# Nanobody edits at a mixed aromatic and charged site on a GIY-YIG protein

The site on this bacterial GIY-YIG domain-containing protein posed a problem of mixed chemistry. Aromatic and aliphatic side chains, which favor burial, lay beside arginines and acidic residues, which need water or polar partners. A nanobody had to accommodate both across a surface of strands, helices and loops.

Target sequence: MEEYRYFIYILSNQSRTVFYTGVTNDLTKRVNEHRNNLTKGFTSKYNIKDLLYYEIFRDINLAIAREKQIKGGSRKKKLELIESMNKDMEDLYLKCKKSDL

Starting nanobody: QVQLVESGGGLVQAGGSLRLSCAASRSILHGILVGWYRQAPGKQRELVADITRVGTTSYADSVKGRFTIARDNAKNTAYLQMNSLKPEDTAVYYCNALWFIFGPRELWGQGTQVTVSS

In silico complex, binder last:
Amino acid sequence: MEEYRYFIYILSNQSRTVFYTGVTNDLTKRVNEHRNNLTKGFTSKYNIKDLLYYEIFRDINLAIAREKQIKGGSRKKKLELIESMNKDMEDLYLKCKKSDL
Amino acid sequence: QVQLVESGGGLVQAGGSLRLSCAASRSILHGILVGWYRQAPGKQRELVADITRVGTTSYADSVKGRFTIARDNAKNTAYLQMNSLKPEDTAVYYCNALWFIFGPRELWGQGTQVTVSS
């Protein structure tokens, strides 16, 4: 089921000073991996764990091209994308619980 | 509750045009992939077109050059412009939205009938 879905995503540290862009076919698993693996350096305030932005594709080639476009873009461009979805730059993984769904 | 409502279907002569609309009952802005599917009697539902949050589109080969998907996020609406319609396009057309909240989420409209007479 999730094999027909591809996600590009942007993660960030707590202070929002570092952005990490990736692509995956299982966003839940990948975010959990970052949160768990990055906690091995748990004393660092620069742990990149918070999900700030994502896009969904059915075509892996479009997803890969989009990831490259975002990685190659400026910090300002990444901020514009994030703010278009997530103005307050909140961790979407924690905030994704919606009772109205 | 978020709901999707399709409209714009009907009966049209071959070679004609129709524009389908898919209105969401509220703003669903977070990472939504919007798509149109169709299902003809006795056949499996098939993807016709989709459009990403940032406007990237893709189309089934059978409709390329004839159909155009668009979205208007201010109105929470997606559109499927269907030109050069053929009898083979006869089907119930469904709007679909995908997003991510504690895993992938999917919402379907109830469907709108398109009938193309020869």
């Amino acid at each position: 089921m999730e094999e027909y879905r591809y996600f590009i995503y942007i993660l960030s540290n707590q202070s929002r000073t570092v952005f990490y862009t990736g692509v995956t076919n299982d966003l839940t698993k990948r975010v959990n991996e970052h949160r768990n693996n990055l906690t091995k350096g748990f004393t660092s305030k620069y742990n990149i764990k918070d999900l700030l932005y994502y896009e969904i594709f059915r075509d892996i080639n479009l997803a890969i091209a989009r990831e490259k476009q975002i990685k190659g873009g400026s910090r300002k461009k990444k901020l514009e994308l994030i703010e278009s979805m997530n103005k307050d730059m909140e961790d979407l993984y924690l905030k994704c619980k919606k009772s109205d769904l | 509750q978020v709901q999707l409502v399709e409209s714009g279907g009907g009966l049209v002569q071959a070679g004609g045009s129709l524009r389908l609309s898919c209105a969401a009952s509220r703003s669903i802005l977070h990472g939504i992939l919007v798509g149109w599917y169709r299902q003809a009697p006795g056949k499996q539902r098939e993807l016709v077109a989709d459009i990403t949050r940032v406007g990237t589109t893709s189309y089934a080969d059978s409709v390329k050059g004839r159909f155009t998907i668009a979205r208007d996020n201010a109105k929470n609406t997606a559109y499927l412009q269907m030109n050069s319609l053929k009898p083979e396009d006869t089907a119930v057309y469904y709007c679909n939205a995908l997003w991510f909240i504690f895993g992938p989420r999917e919402l379907w409209g109830q469907g709108t009938q398109v009938t193309v007479s020869s």

Every structure and binding outcome here came from computation, and none from experiment. Numbering runs sequentially along each chain and follows no antibody scheme. Each variant was compared with the reference, the best design up to that point.

## CDR1 and CDR2 along the target strand

L33G left the nanobody an equally good binder in the prediction. The CDR1 leucine had rested against target I56, F57 and R58, whereas glycine only grazed R58. Binder L47 and D50 moved against R58, and Y37 gained a hydrogen bond to target E3, which may have offset these losses and that of the salt bridge from binder E106 to R58. The reference stayed the same.

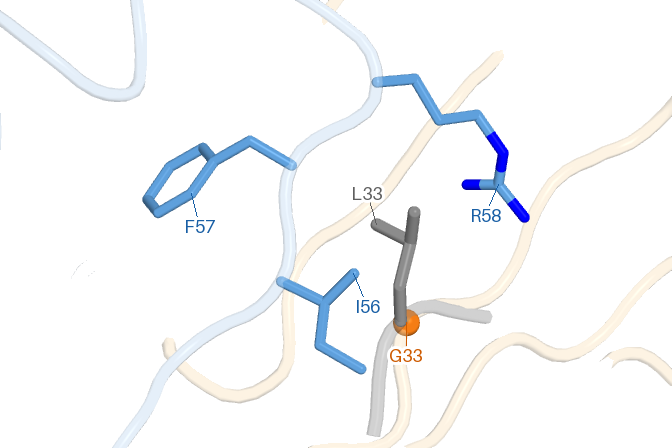
L33G beside target I56, F57 and R58, with the old side chain in gray, the new one in orange and target residues in blue. Each close-up shows one of several predicted models, with close polar atoms joined by dashes; the description keeps to bonds found in a majority of the models.

According to the structural model, R53K decreased binding to the target. The CDR2 arginine had hydrogen-bonded to the side chain and backbone of target S84 and lain against M85. Lysine preserved the charge, but the variant could not be placed reliably, so no contacts explained the decline. The edit was dropped.

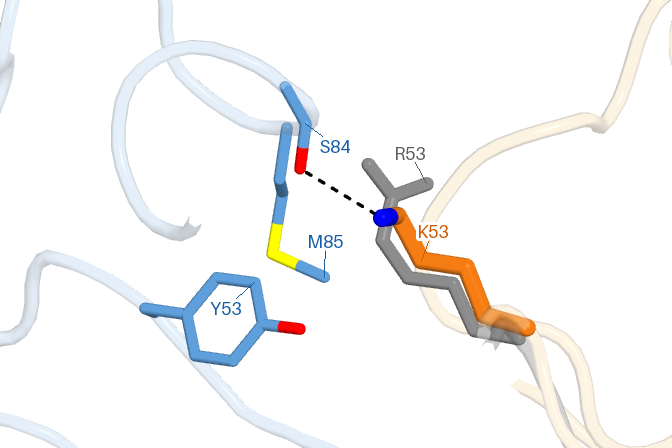
R53K near target Y53, S84 and M85.

Computed binding for R53T was essentially unaltered. Threonine made no persistent contact with the target, giving up the interactions with S84 and M85. Arginine was therefore dispensable in this design, although the contacts did not show why threonine fared better than lysine. The reference retained R53.

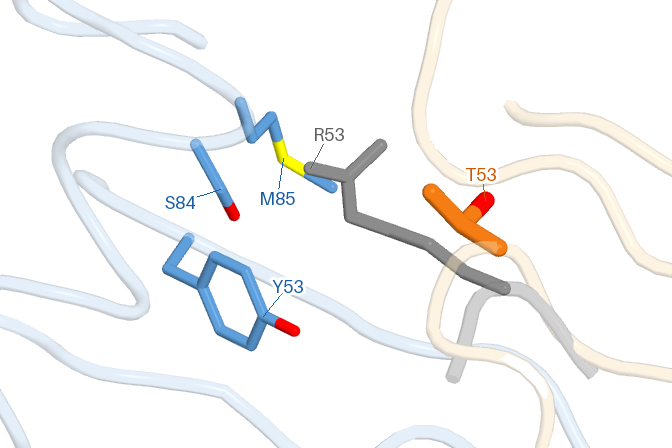
R53T near target Y53, S84 and M85.

The L33D mutant was expected to bind less avidly than the reference and was set aside. No dependable pose emerged. Since glycine had been tolerated, loss of the leucine alone was an unlikely cause. A carboxylate beside nonpolar target I56 and F57 may have been costly to desolvate, even with R58 nearby.

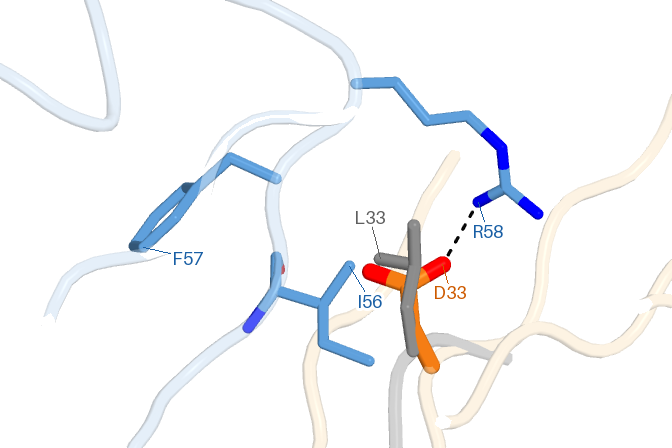
L33D beside target I56, F57 and R58.

Predicted binding after D50R was sharply reduced, and the edit was discarded. The CDR2 aspartate had made only marginal contact with target R58. The variant's pose was uncertain, but a long, positive side chain facing that arginine plausibly brought both repulsion and crowding.

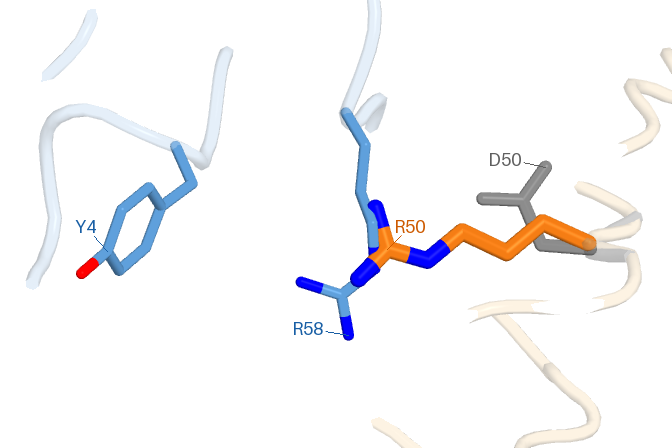
D50R near target Y4 and R58, with the variant laid onto the earlier design's pose.

T52G left predicted binding about as strong as before and was not adopted. The CDR2 threonine had leaned on target F57, and glycine formed no lasting contact. Binder T56 reached F57 instead, while binder R53 met target Y53, suggesting that the loop could compensate for a smaller residue.

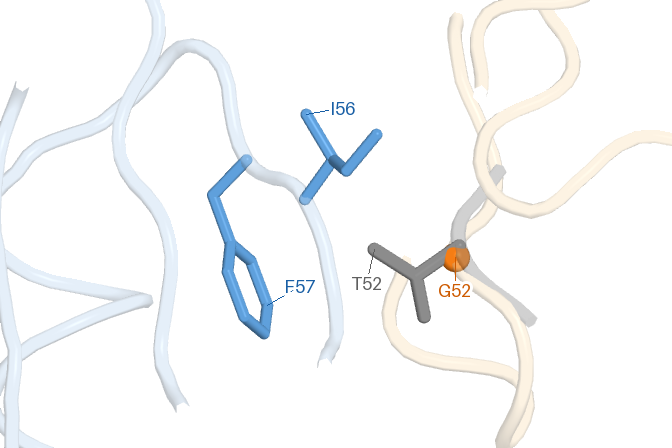
T52G beside target I56 and F57.

## CDR3 and the tip of CDR2

In the model, F102G increased binding to the target. The CDR3 phenylalanine had lain against target C96 and K97, whereas glycine formed a backbone-to-backbone hydrogen bond with target L92. Binder G31 gained a backbone hydrogen bond to target Y54, binder R53 bonded to target Y53, and binder F100 reached target L51. Removing the ring may have let the loops seat better, despite contacts lost by binder I101 and P104. This variant became the reference.

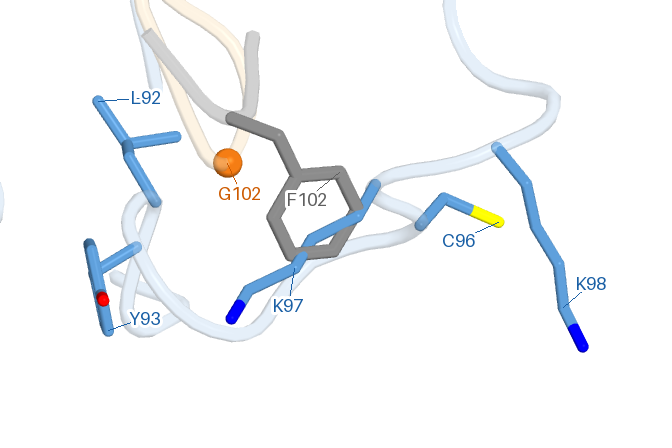
F102G among target L92, Y93, C96, K97 and K98.

The computation for R53P gave much weaker binding. In the new reference, the arginine hydrogen-bonded to target Y53 and S84 and lay along Y53, E55 and M85. Proline maintained none of these contacts, and the bond from binder G31 to target Y54 also disappeared. Because threonine had earlier been tolerated without contacts, proline's backbone constraint probably added to the penalty. The edit was rejected.

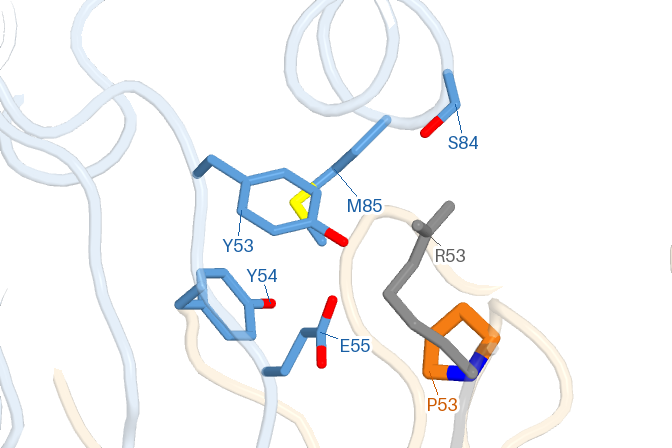
R53P near target Y53, Y54, E55, S84 and M85.

The R53M mutant was predicted to bind less avidly than the reference, so arginine stayed. Methionine still touched target M85 but could not replace the hydrogen bonds to target Y53 and S84, and a salt bridge between binder D50 and target R58 was lost. The arginine's polar contacts may have mattered more after F102G, but threonine was not retried in this background.

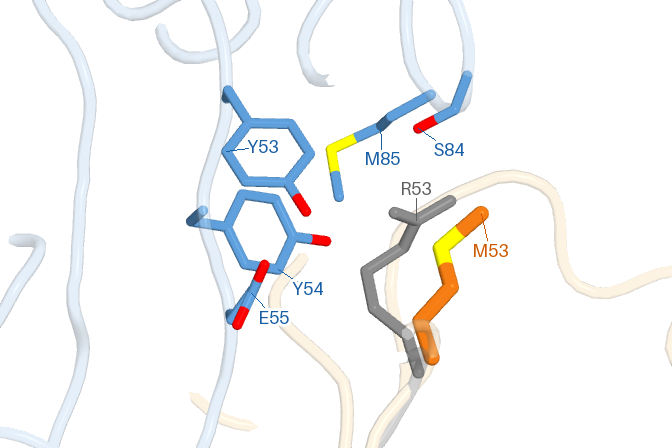
R53M near target Y53, Y54, E55, S84 and M85.

Modelled binding after W99V was reduced. The CDR3 tryptophan had contacted target L101, while valine only brushed target I56. Neighboring binder F100 lost touch with target L51 and Y93, and the G31 bond to target Y54 vanished. The large ring may thus have helped position the loops, and it was kept.

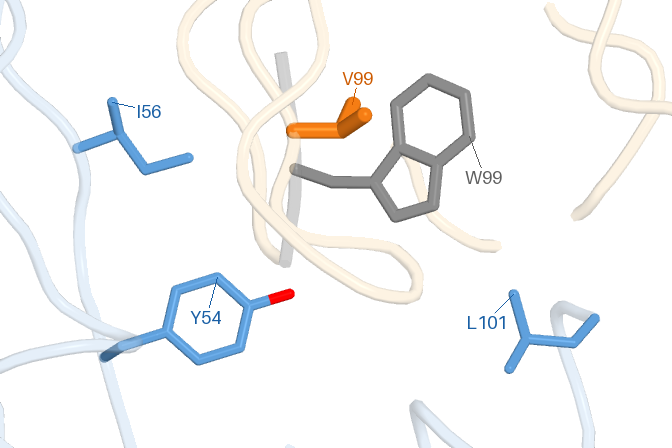
W99V near target Y54, I56 and L101.

## The target's F57 face and helical surfaces

T56I made the nanobody a stronger binder in the prediction. At this CDR2 position, threonine had touched only target L62, whereas isoleucine also reached F57 and R66. Exchanging a hydroxyl for more hydrocarbon probably suited this largely nonpolar patch. Meanwhile, target R58 switched its salt bridge from binder D50 to E106, which also came near the like-charged target E3. The edit joined F102G in the reference.

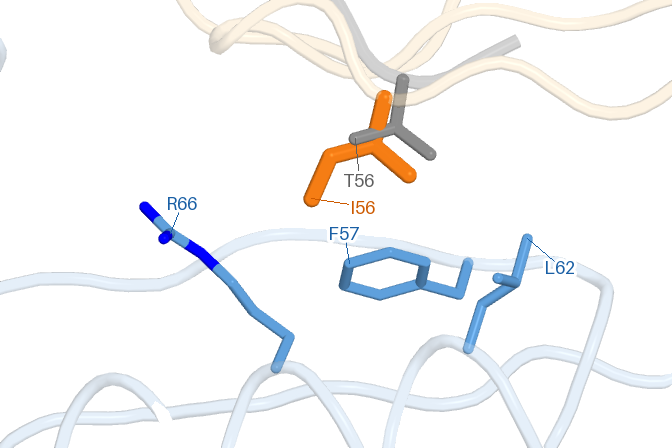
Binder edit T56I beside target F57, L62 and R66.

According to the model, T52P greatly decreased binding and was not retained. Proline still met target F57, but binder I56 lost that ring, binder R53 left target E55, and the salt bridge from binder E106 to target R58 broke. A constrained backbone here probably displaced the surrounding CDR2 residues.

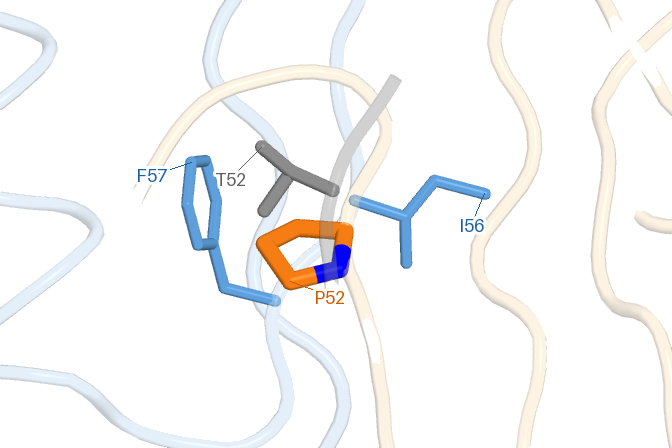
T52P beside target I56 and F57.

Computed binding for G102S was effectively unchanged. Glycine had no consistent target contact in the current reference, so its earlier bond to L92 had not persisted. Serine hydrogen-bonded to the backbone of target Y93, while binder L98 lost contact with target R58. Small size seemed to matter more here than any particular bond, and glycine remained.

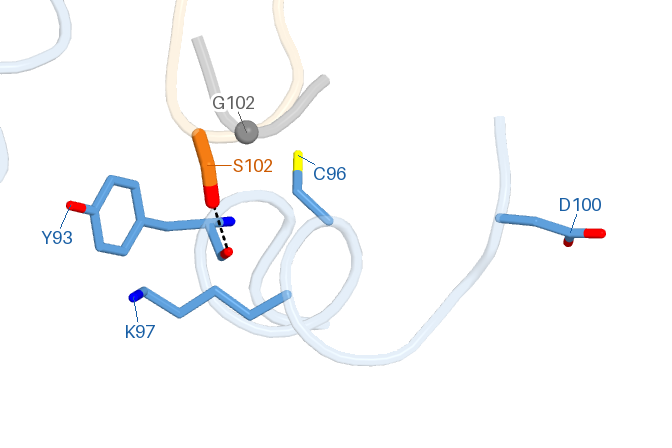
G102S near target Y93, C96, K97 and D100.

The T52F mutant was expected to bind far less avidly than the reference and was discarded. Phenylalanine touched target E55 as well as F57, and the salt bridge from binder D50 to target R58 returned. However, binder L33 lost target F57, binder R53 lost E55, and binder I56 lost L62. The ring appeared to wedge its neighbors away from the target.

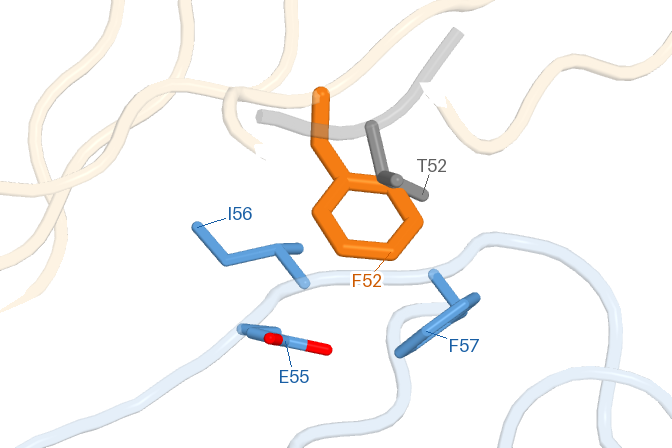
T52F beside target E55, I56 and F57.

Predicted binding after V54H was greatly reduced. The CDR2 valine had simply rested against target E55, whereas histidine added hydrogen bonds to target Y53 and E55 and contact with L81. Farther away, binder L47 and E106 lost their interactions with target R58. The larger polar ring may have shifted the nanobody or been costly to bury, though the contacts did not settle the cause. Valine was retained.

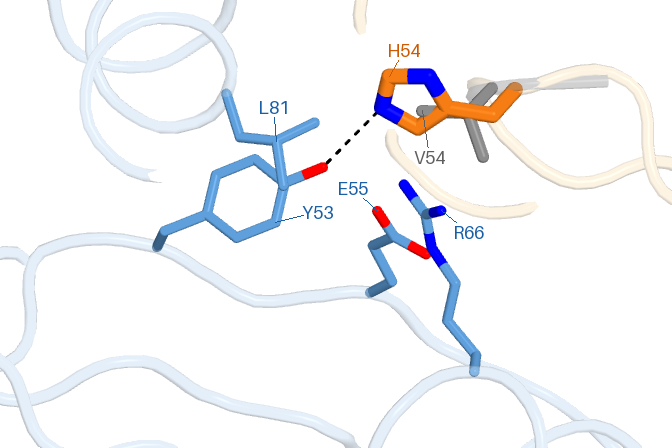
V54H among target Y53, E55, R66 and L81.

F100W left the nanobody a stronger predicted binder. The CDR3 phenylalanine had sat among target L27, T28, L51 and Y54, with a backbone hydrogen bond to Y54. Tryptophan preserved these interactions, extended to target F7 and Y93, and hydrogen-bonded to T28. Binder G102 also gained a backbone bond to T28, while binder L47 left target R58. The indole probably filled this pocket more completely while offering a donor to its polar threonine. The edit was carried forward.

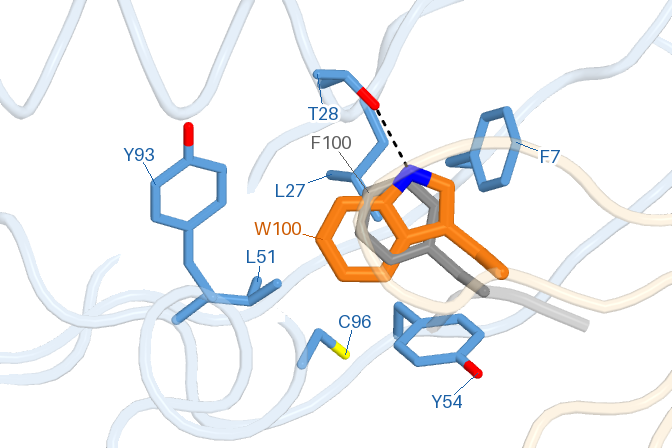
F100W among target F7, L27, T28, L51, Y54, Y93 and C96.

In the model, T52K strongly decreased binding and was rejected. The threonine had contacted target F57, but the lysine variant gave no trustworthy pose. A long, charged side chain probably fitted poorly in a space that had tolerated glycine but not phenylalanine.

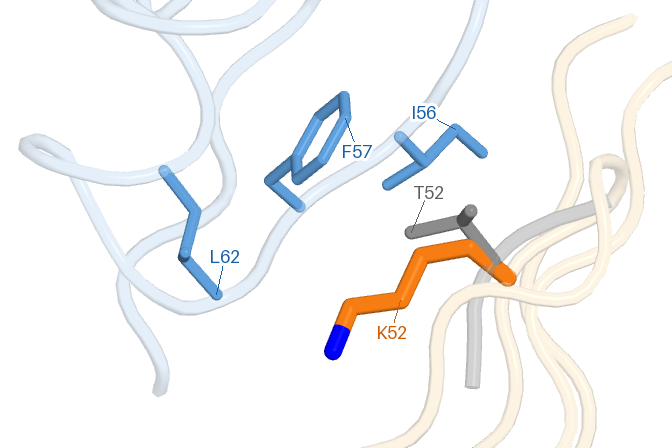
T52K near target I56, F57 and L62.

## The assembled interface

The best design combined F102G, T56I and F100W. It was predicted to bind far better than the starting nanobody, and its interface was modelled with confidence.

Final nanobody: QVQLVESGGGLVQAGGSLRLSCAASRSILHGILVGWYRQAPGKQRELVADITRVGITSYADSVKGRFTIARDNAKNTAYLQMNSLKPEDTAVYYCNALWWIGGPRELWGQGTQVTVSS

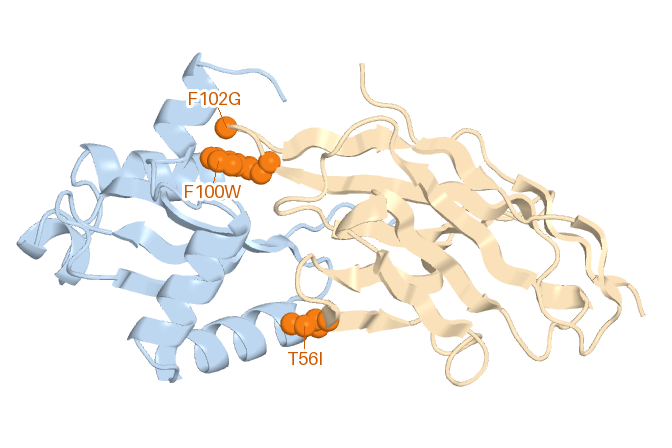
The whole final complex, with the target in pale blue, the binder in pale orange and side chains that differ from the start as orange spheres.

The predictions favored nonpolar bulk at particular places. Binder position 100 suited a large aromatic with a hydrogen-bond donor, filling the pocket of target F7, L27, T28, L51, Y54 and Y93. Binder position 56 suited a branched hydrophobe against target F57, L62 and R66. Tryptophan was preferred to valine at binder position 99, possibly as loop support, while position 102 did better with glycine or serine than with phenylalanine.

Among polar contacts, the models favored arginine at binder position 53, facing target Y53 and S84, over lysine, methionine or proline, although threonine matched it in the starting design. Target R58 was partnered by binder Y37 and E106, and a positive charge at nearby binder position 50 was disfavored. The predictions also argued against aspartate at binder position 33, histidine in place of the compact valine at 54, and rigid, bulky or long charged residues at 52, where threonine or glycine sufficed. Added contacts tended to help when the rest of the interface could stay seated around them.